Target, a DUF4325 domain-containing protein from Actinomycetes: MTKVKRYAGSFAGDKDAAATLREEVLKPGLAKHRVVLLDFDGVELATQSFMHALLAQAVREDPASLEHIEFKNCNDDIQALIEIVVDYAQEDFAVEED

Starting antibody Fv: VH: QVQLVQSGAEVKKPGASVKVSCKAFGYPLKFVYIHWVRQAPGQGLEWVGWISLDDGETNYAQKFQGRVTMTRDTSISTAYMELSRLRSDDTAVYYCARSFRLIRTIRIWGQGTMVTVSS VL: DIQMTQSPSSVSASVGDRVTIACRASESIYDDLNWYQQRPGKAPQLLIYAASKLRSGVPSRFSGSGSGTDFTLTINSLQPEDFATYYCQQDYSYPLTFGGGTKLEIK

Predicted starting complex, target first:
């Protein structure tokens, strides 16, 4: 279980923080066939760009990775954002930032 | 925002079937489950099962196996629960409720549909 | 199946009282425990998720605690609108199961 607040603070909007969390926690955990638990305790708000940077690349590299990610302690706004980003990641696997 | 709107009250005789609908407004997502939970008058909450809106997979409580069928129509974002061979003890309010599988918590409930089974 | 046992089944209390409701799971559910409030004639509403997290908009007089098998809902300084039935529910594994409910009544 990894506390997202440690990487991103209470307002998660920094794409570089998202990339750090993705590369140091999410991808290594998925590579070891673990369920990666992302704890959003204390995260009050996030941007779509942060959440996309965190999740989209991992899903593109391994579409089955969503089966191995769980989210804890999400408020209603964070849950709604994850739902949106997961939905769009299915359509936005093409290169979008380069 | 997401909300769930259910079909109206039903009165049925023992032995009949009932089909209740639950329309989801808002973003339908991959990994969305629609749960059905019933509550007999003056009683507690009892989980009936769920259906996945995107692929139609179902999971029924053992008590209802063989009598319940859940279906959905993705073109109108609507889930259905059909309960057959009704008995008087099936009289209850039937709620639909929504969860996102990756988080699991039920956060959104429909208004409920009263089903009365009497002779 | 994981059985959820709630106690007491009812409680009479006065406005301003502190009320504690217990919920026990038949096996460890970690912190995968939700609390719902149901007012008469209404659908249940989520109060607390993950054992201790207040849903946005829920008054701070509500709190949840516990992990594993033993959980508690506490209402500090009871208000008139808090008279309702409260259910615990586990979402650790299917089938989802609810406690039997605790009806909170005016004394």
């Amino acid at each position: 279980m990894t506390k997202v607040k440690r990487y991103a603070g209470s307002f998660a909007g920094d794409k570089d923080a998202a990339a750090t969390l993705r590369e140091e926690v999410l991808k290594p955990g998925l590579a070891k066939h673990r369920v990666v638990l992302l704890d959003f305790d204390g995260v009050e708000l996030a941007t779509q760009s942060f959440m996309h940077a965190l999740l989209a690349q991992a899903v593109r590299e391994d579409p089955a990775s969503l089966e191995h990610i769980e989210f804890k302690n999400c408020n209603d706004d964070i849950q709604a954002l994850i739902e949106i980003v997961v939905d769009y990641a299915q359509e936005d696997f093409a290169v979008e930032e380069d | 925002q997401v909300q769930l709107v259910q079909s109206g009250a039903e009165v049925k005789k023992p032995g009949a079937s009932v089909k209740v609908s639950c329309k989801a407004f808002g973003y339908p997502l991959k990994f969305v489950y629609i749960h059905w939970v019933r509550q007999a008058p003056g009683q507690g909450l009892e989980w009936v099962g769920w259906i996945s809106l995107d692929d139609g997979e179902t999971n029924y409580a053992q008590k209802f196996q063989g009598r319940v069928t859940m279906t959905r129509d993705t073109s109108i974002s609507t889930a259905y629960m059909e309960l057959s061979r009704l008995r008087s003890d099936d009289t209850a309010v039937y709620y639909c409720a929504r969860s996102f599988r990756l988080i699991r918590t039920i956060r959104i409930w429909g208004q409920g549909t009263m089903v009365t089974v009497s002779s | 199946d994981i059985q959820m046992t709630q106690s007491p089944s009812s409680v009479s209390a006065s406005v301003g009282d502190r009320v504690t409701i217990a919920c026990r799971a038949s096996e460890s559910i970690y912190d995968d425990l939700n609390w719902y409030q149901q007012r008469p004639g209404k659908a249940p509403q989520l109060l607390i998720y993950a054992a201790s997290k207040l849903r946005s908009g829920v008054p701070s007089r509500f709190s949840g605690s516990g992990s594993g098998t033993d959980f508690t809902l506490t209402i500090n300084s009871l208000q008139p609108e808090d008279f309702a039935t409260y259910y615990c529910q586990q979402d650790y594994s299917y089938p989802l199961t609810f406690g039997g409910g605790t009806k909170l009544e005016i004394k």

Binder residues carry H: or L: for the heavy or light chain, target residues have no prefix, and numbering is sequential along each chain. All structures and changes in binding are computed predictions, unconfirmed by measurement.

The site spans a helical face, a strand and the loop between them. CDR-H3 occupies the middle: H:F100 rests against Q79, I82 and E83, H:L102 forms a backbone hydrogen bond with F71, and H:R98, H:R104 and H:R107 make salt bridges to E83, E70 and D76, respectively. CDR-H1 reaches L66, I84, V86 and Q90. The light chain pairs L:D31 and L:D32 with K72, L:K53 with D41, and L:R55 with D76. Each design is compared with the parent sequence, meaning the best one so far.

H:K30R + H:F31N is predicted to improve binding greatly. H:K30 only lies against Q90, whereas the arginine also touches E91 and engages D87 through a salt bridge and a hydrogen bond to its backbone. H:N31 trades the phenylalanine's packing on L66 and V86 for a hydrogen bond to Q90, and H:L102 picks up L66. Polar partners seem to suit this end of the helix, though the pair does not separate the two contributions. Both mutations enter the parent sequence.

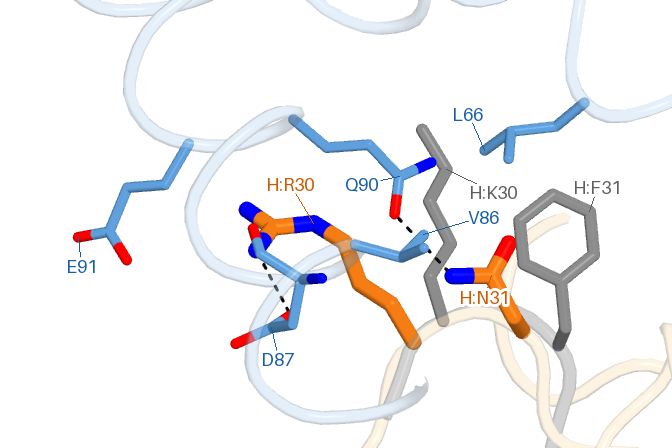
H:K30R + H:F31N near L66, V86, D87, Q90 and E91, with old side chains gray, new ones orange and target residues blue. Each close-up shows one of several predicted models, with close polar atoms joined by dashes; only those that persist from model to model count as bonds in the text.

With H:F100H, predicted affinity is far lower. The phenylalanine covers Q79, I82 and E83, and a smaller, more polar ring probably fits that surface poorly. The variant has no reliable modelled pose, so its contacts are unknown.

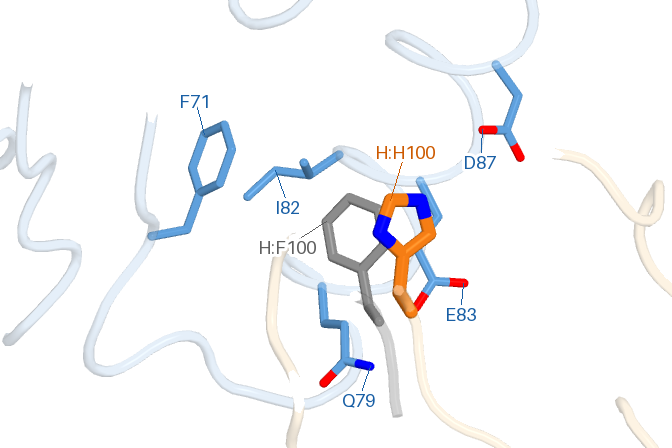
H:F100H with target residues F71, Q79, I82, E83 and D87.

H:N31Y + H:R107K lowers predicted affinity. The tyrosine keeps the Q90 hydrogen bond and adds packing against L66, V86 and Q90. The lysine reproduces the arginine's salt bridge to D76 and its hydrogen bonds to Q79 and the C74 backbone. These contacts do not explain the decline, and neither mutation can be blamed alone.

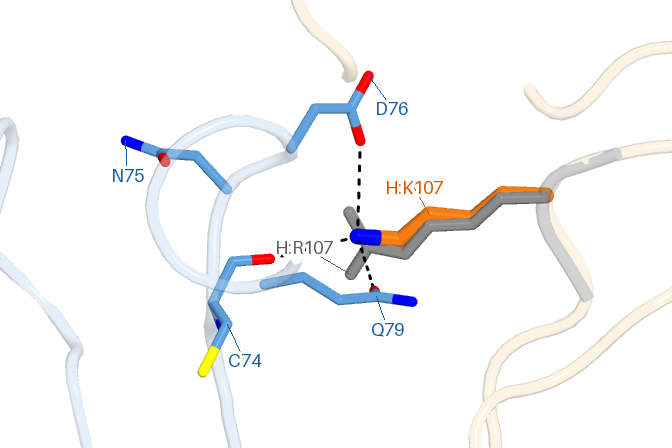
H:R107K beside C74, N75, D76 and Q79.

L:R55D is predicted to impair binding severely. The arginine lies against D76 and forms a salt bridge with it. Aspartate would put one negative charge near another, a likely cause, although the variant cannot be placed with confidence.

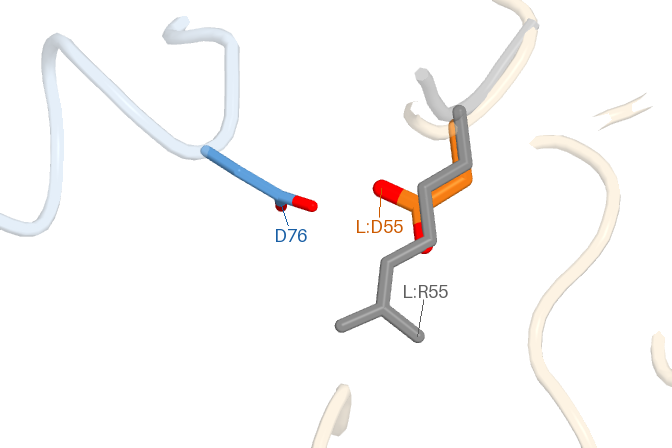
L:R55D near D76, overlaid on the parent's pose.

Predicted affinity is much lower for H:R98H + H:R107H. In the parent sequence, H:R98 pairs with E83 while H:R107 engages C74, D76 and Q79. Histidine is shorter and mostly neutral, so it probably sustains neither salt bridge. No dependable pose emerges, and the two effects cannot be separated.

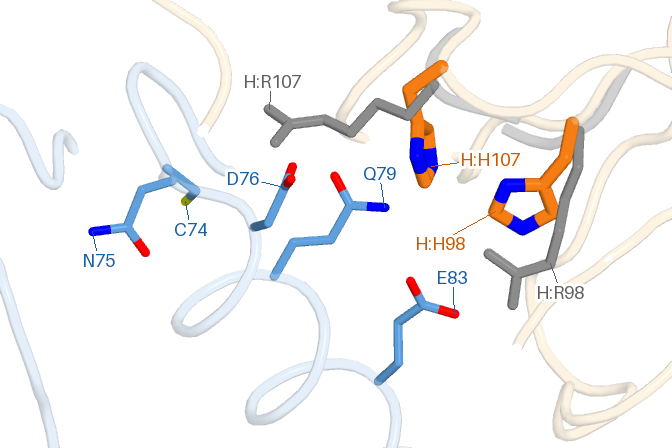
H:R98H + H:R107H on the parent's pose, with C74, N75, D76, Q79 and E83.

H:N31L + H:R107W also gives far lower predicted affinity. Leucine cannot make the asparagine's hydrogen bond to Q90, and tryptophan puts a bulky, uncharged ring where arginine meets D76. Either could be responsible, and the variant's placement is too uncertain to show new contacts.

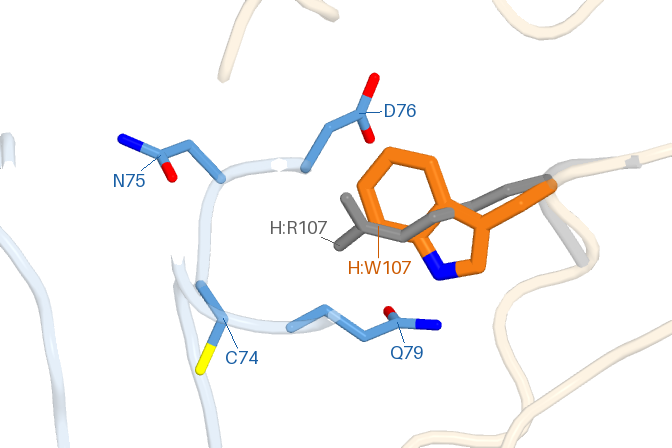
H:R107W laid onto the parent's pose beside C74, N75, D76 and Q79.

L:S56K is predicted to impair binding. The serine has no stable contact with the target, while the lysine gains a salt bridge to D77. The contacts leave the loss unexplained, but they show that an extra charge pair need not help.

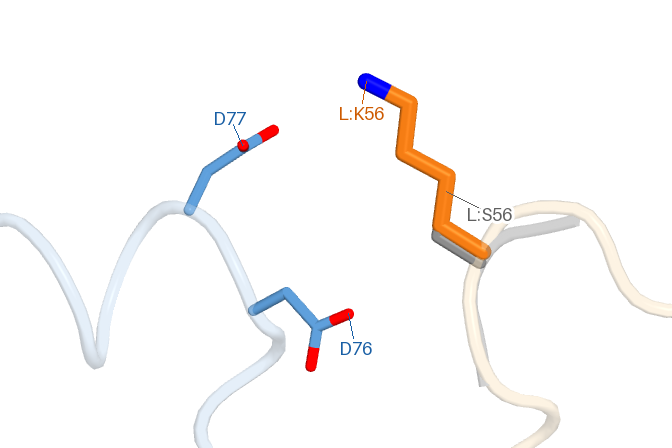
L:S56K with target residues D76 and D77.

For H:R101K + L:L96Y, predicted affinity is higher. H:R101 only grazes L66 and E67, and neither the new lysine nor either residue at L:96 contacts the target consistently. Elsewhere, H:Y27 gains packing and a hydrogen bond with D87, L:K53 settles against N73, and H:R30 leaves E91. The benefit may be indirect and cannot be assigned to one mutation. Both are carried forward.

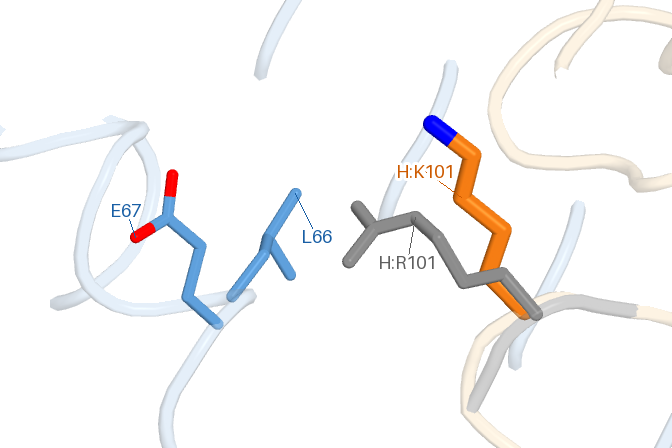
H:R101K near L66 and E67.

H:N31Y, now on its own, is predicted to impair binding greatly. The tyrosine lies against L66 and V86 but here lacks the Q90 hydrogen bond. H:Y27 loses D87 and H:P28 loses E83, while H:L29 gains E83 and H:F100 gains V86. The ring appears to shift CDR-H1 unfavorably. It may also have contributed to the earlier loss alongside H:R107K, though the parent sequence differs.

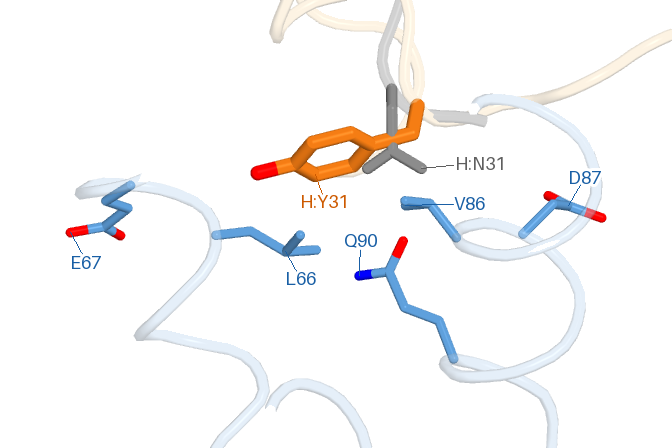
H:N31Y among L66, E67, V86, D87 and Q90.

L:R55Y makes predicted affinity much lower. Tyrosine cannot replace the salt bridge to D76, and the modelled complex is unreliable. Since a neutral residue fares badly too, the aspartate result probably reflects the missing arginine and not just repulsion.

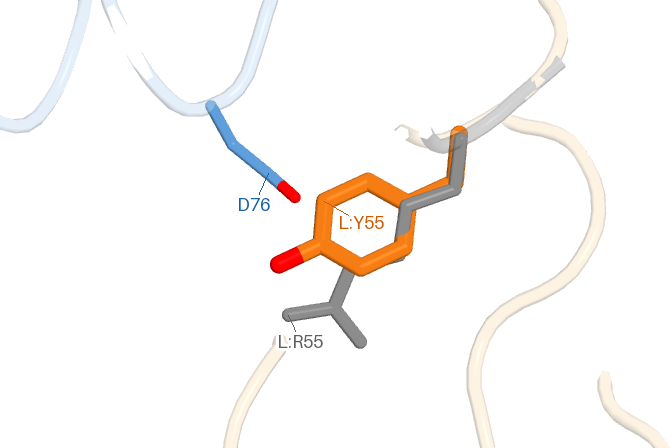
L:R55Y superimposed on the parent's pose next to D76.

Restoring lysine with H:R30K lowers predicted affinity. Contact with Q90 survives, but the D87 salt bridge disappears. This isolates a contribution from H:R30 and suggests that charge alone is insufficient: arginine's longer reach and broader hydrogen-bonding group may be needed to meet D87.

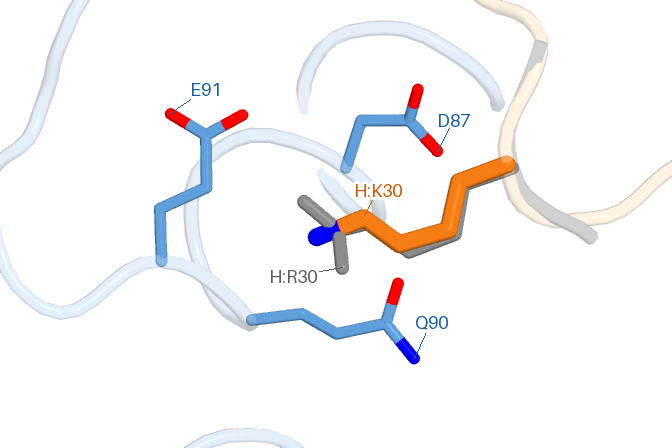
H:R30K with D87, Q90 and E91.

H:T105E is predicted to improve binding. Neither threonine nor glutamate makes a lasting target contact, so the interface offers no direct explanation. An acidic residue might stabilize the strongly basic CDR-H3, but that is conjecture. The mutation joins the parent sequence.

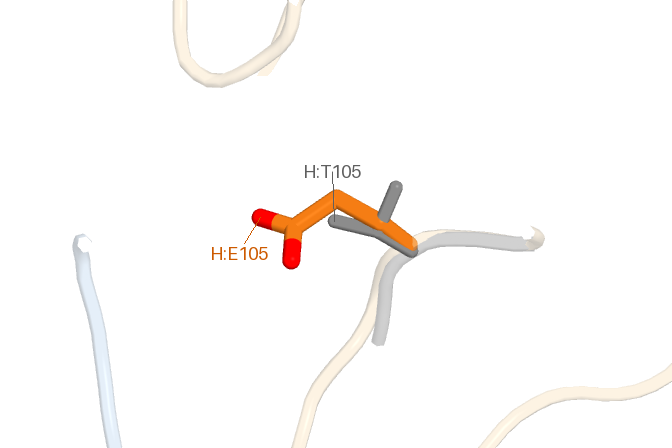
H:T105E, with no target residue near enough to draw.

With H:R30W + L:R55H, predicted affinity is far lower. Tryptophan still lies against D87 but loses the salt bridge and the Q90 contact. Histidine stays against D76, with a hydrogen bond replacing its salt bridge. H:N31 gains a hydrogen bond to D87 and L:S56 touches D76, while H:P28 loses E83 and I84. The missing charge pairs are a plausible cause, in unknown proportions.

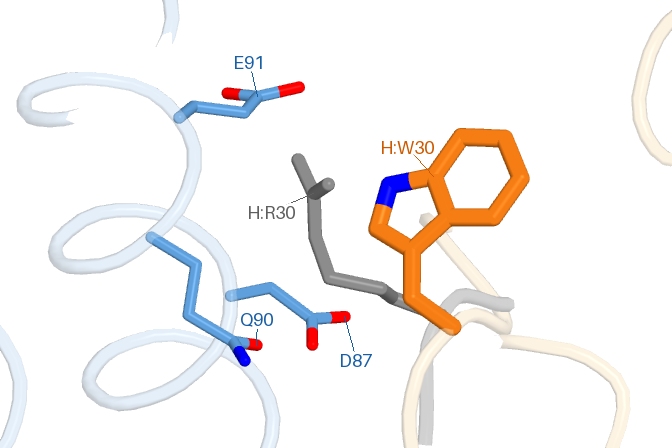
H:R30W beside D87, Q90 and E91.

H:N31F, a return to the starting residue, is predicted to impair binding sharply. Packing against L66, V86 and Q90 replaces the Q90 hydrogen bond. H:P28 comes away from E83, I84 and D87, while H:L29 meets E83 and D87. As with tyrosine, the added nonpolar contact seems not to repay the disturbance to the loop.

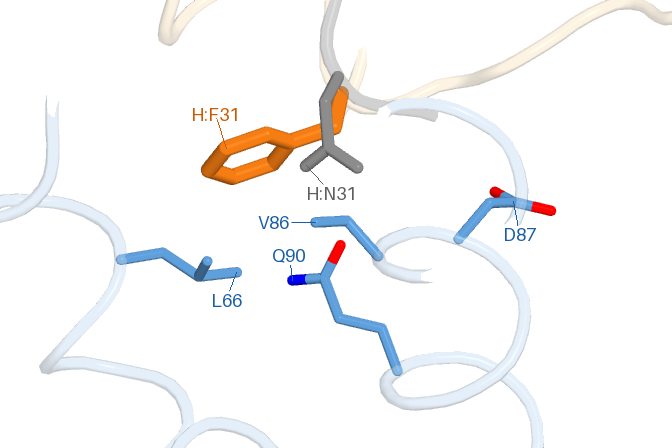
H:N31F with L66, V86, D87 and Q90.

Predicted affinity is higher with H:S99K. Neither side chain holds a steady contact with the target, but H:R104 now packs against its salt-bridge partner E70. The lysine may act by adjusting the shape of CDR-H3, and it is retained.

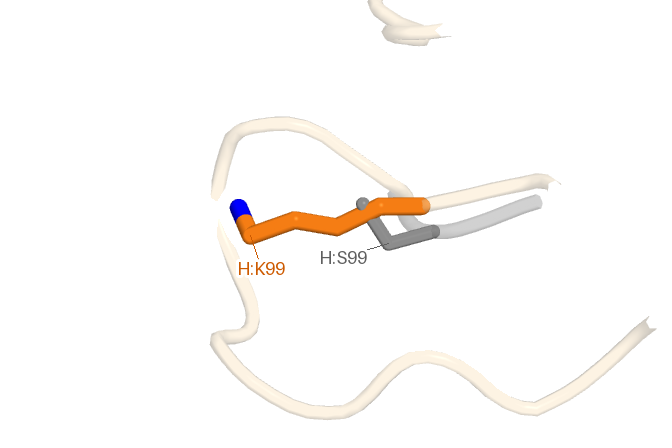
H:S99K, with no target residue within drawing range.

H:F100L is predicted to impair binding severely. The parent's ring spans Q79, I82, E83 and V86, whereas the leucine variant yields no trustworthy pose. Together with the histidine result, this suggests that the position needs a broad nonpolar ring, with neither hydrophobicity nor aromaticity enough alone.

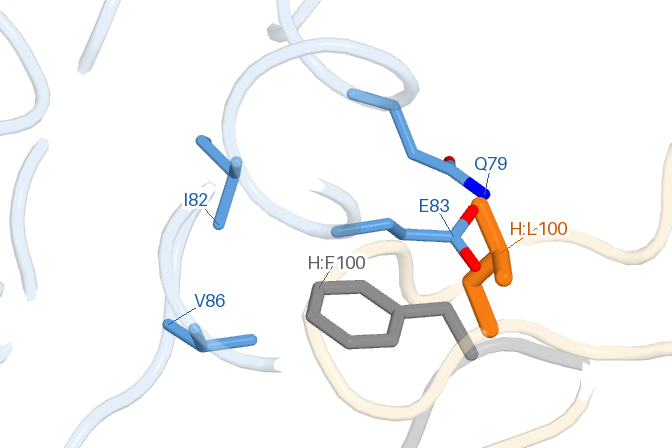
H:F100L on the parent's pose, with Q79, I82, E83 and V86.

The best design carries H:K30R + H:F31N + H:S99K + H:R101K + H:T105E + L:L96Y. Its predicted affinity is far higher than that of the starting Fv, and its interface is modelled with confidence.

Final sequence: VH: QVQLVQSGAEVKKPGASVKVSCKAFGYPLRNVYIHWVRQAPGQGLEWVGWISLDDGETNYAQKFQGRVTMTRDTSISTAYMELSRLRSDDTAVYYCARKFKLIREIRIWGQGTMVTVSS VL: DIQMTQSPSSVSASVGDRVTIACRASESIYDDLNWYQQRPGKAPQLLIYAASKLRSGVPSRFSGSGSGTDFTLTINSLQPEDFATYYCQQDYSYPYTFGGGTKLEIK

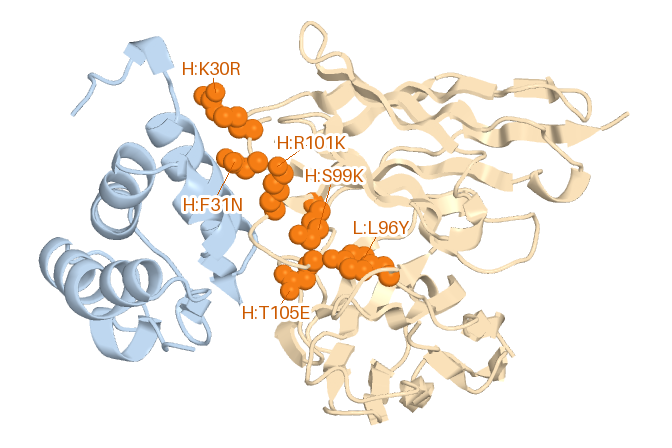
The whole final complex, with the target pale blue, the binder pale orange and side chains that differ from the start as orange spheres.

The predictions favor a binder that meets this target's acidic residues with arginines around a nonpolar center. The clearest preferences are phenylalanine at H:100 against the helix, arginine at H:30 for D87, arginine at L:55 for D76, and a small, polar asparagine at H:31 for Q90. H:R98 and H:R107 also look worth keeping for E83 and D76, although they are changed only in paired mutations. The backbone pairing of H:L102 with F71, the packing of H:I103 and L:Y49, and the salt bridges to E70, K72 and D41 persist but are untested.

Predicted gains also come from positions without steady target contacts: H:K99, H:E105, and H:K101 together with L:Y96. The predictions argue against aromatic residues at H:31, smaller side chains at H:100, replacing the salt-bridging arginines with neutral or acidic residues, and reaching for D77 with lysine at L:56.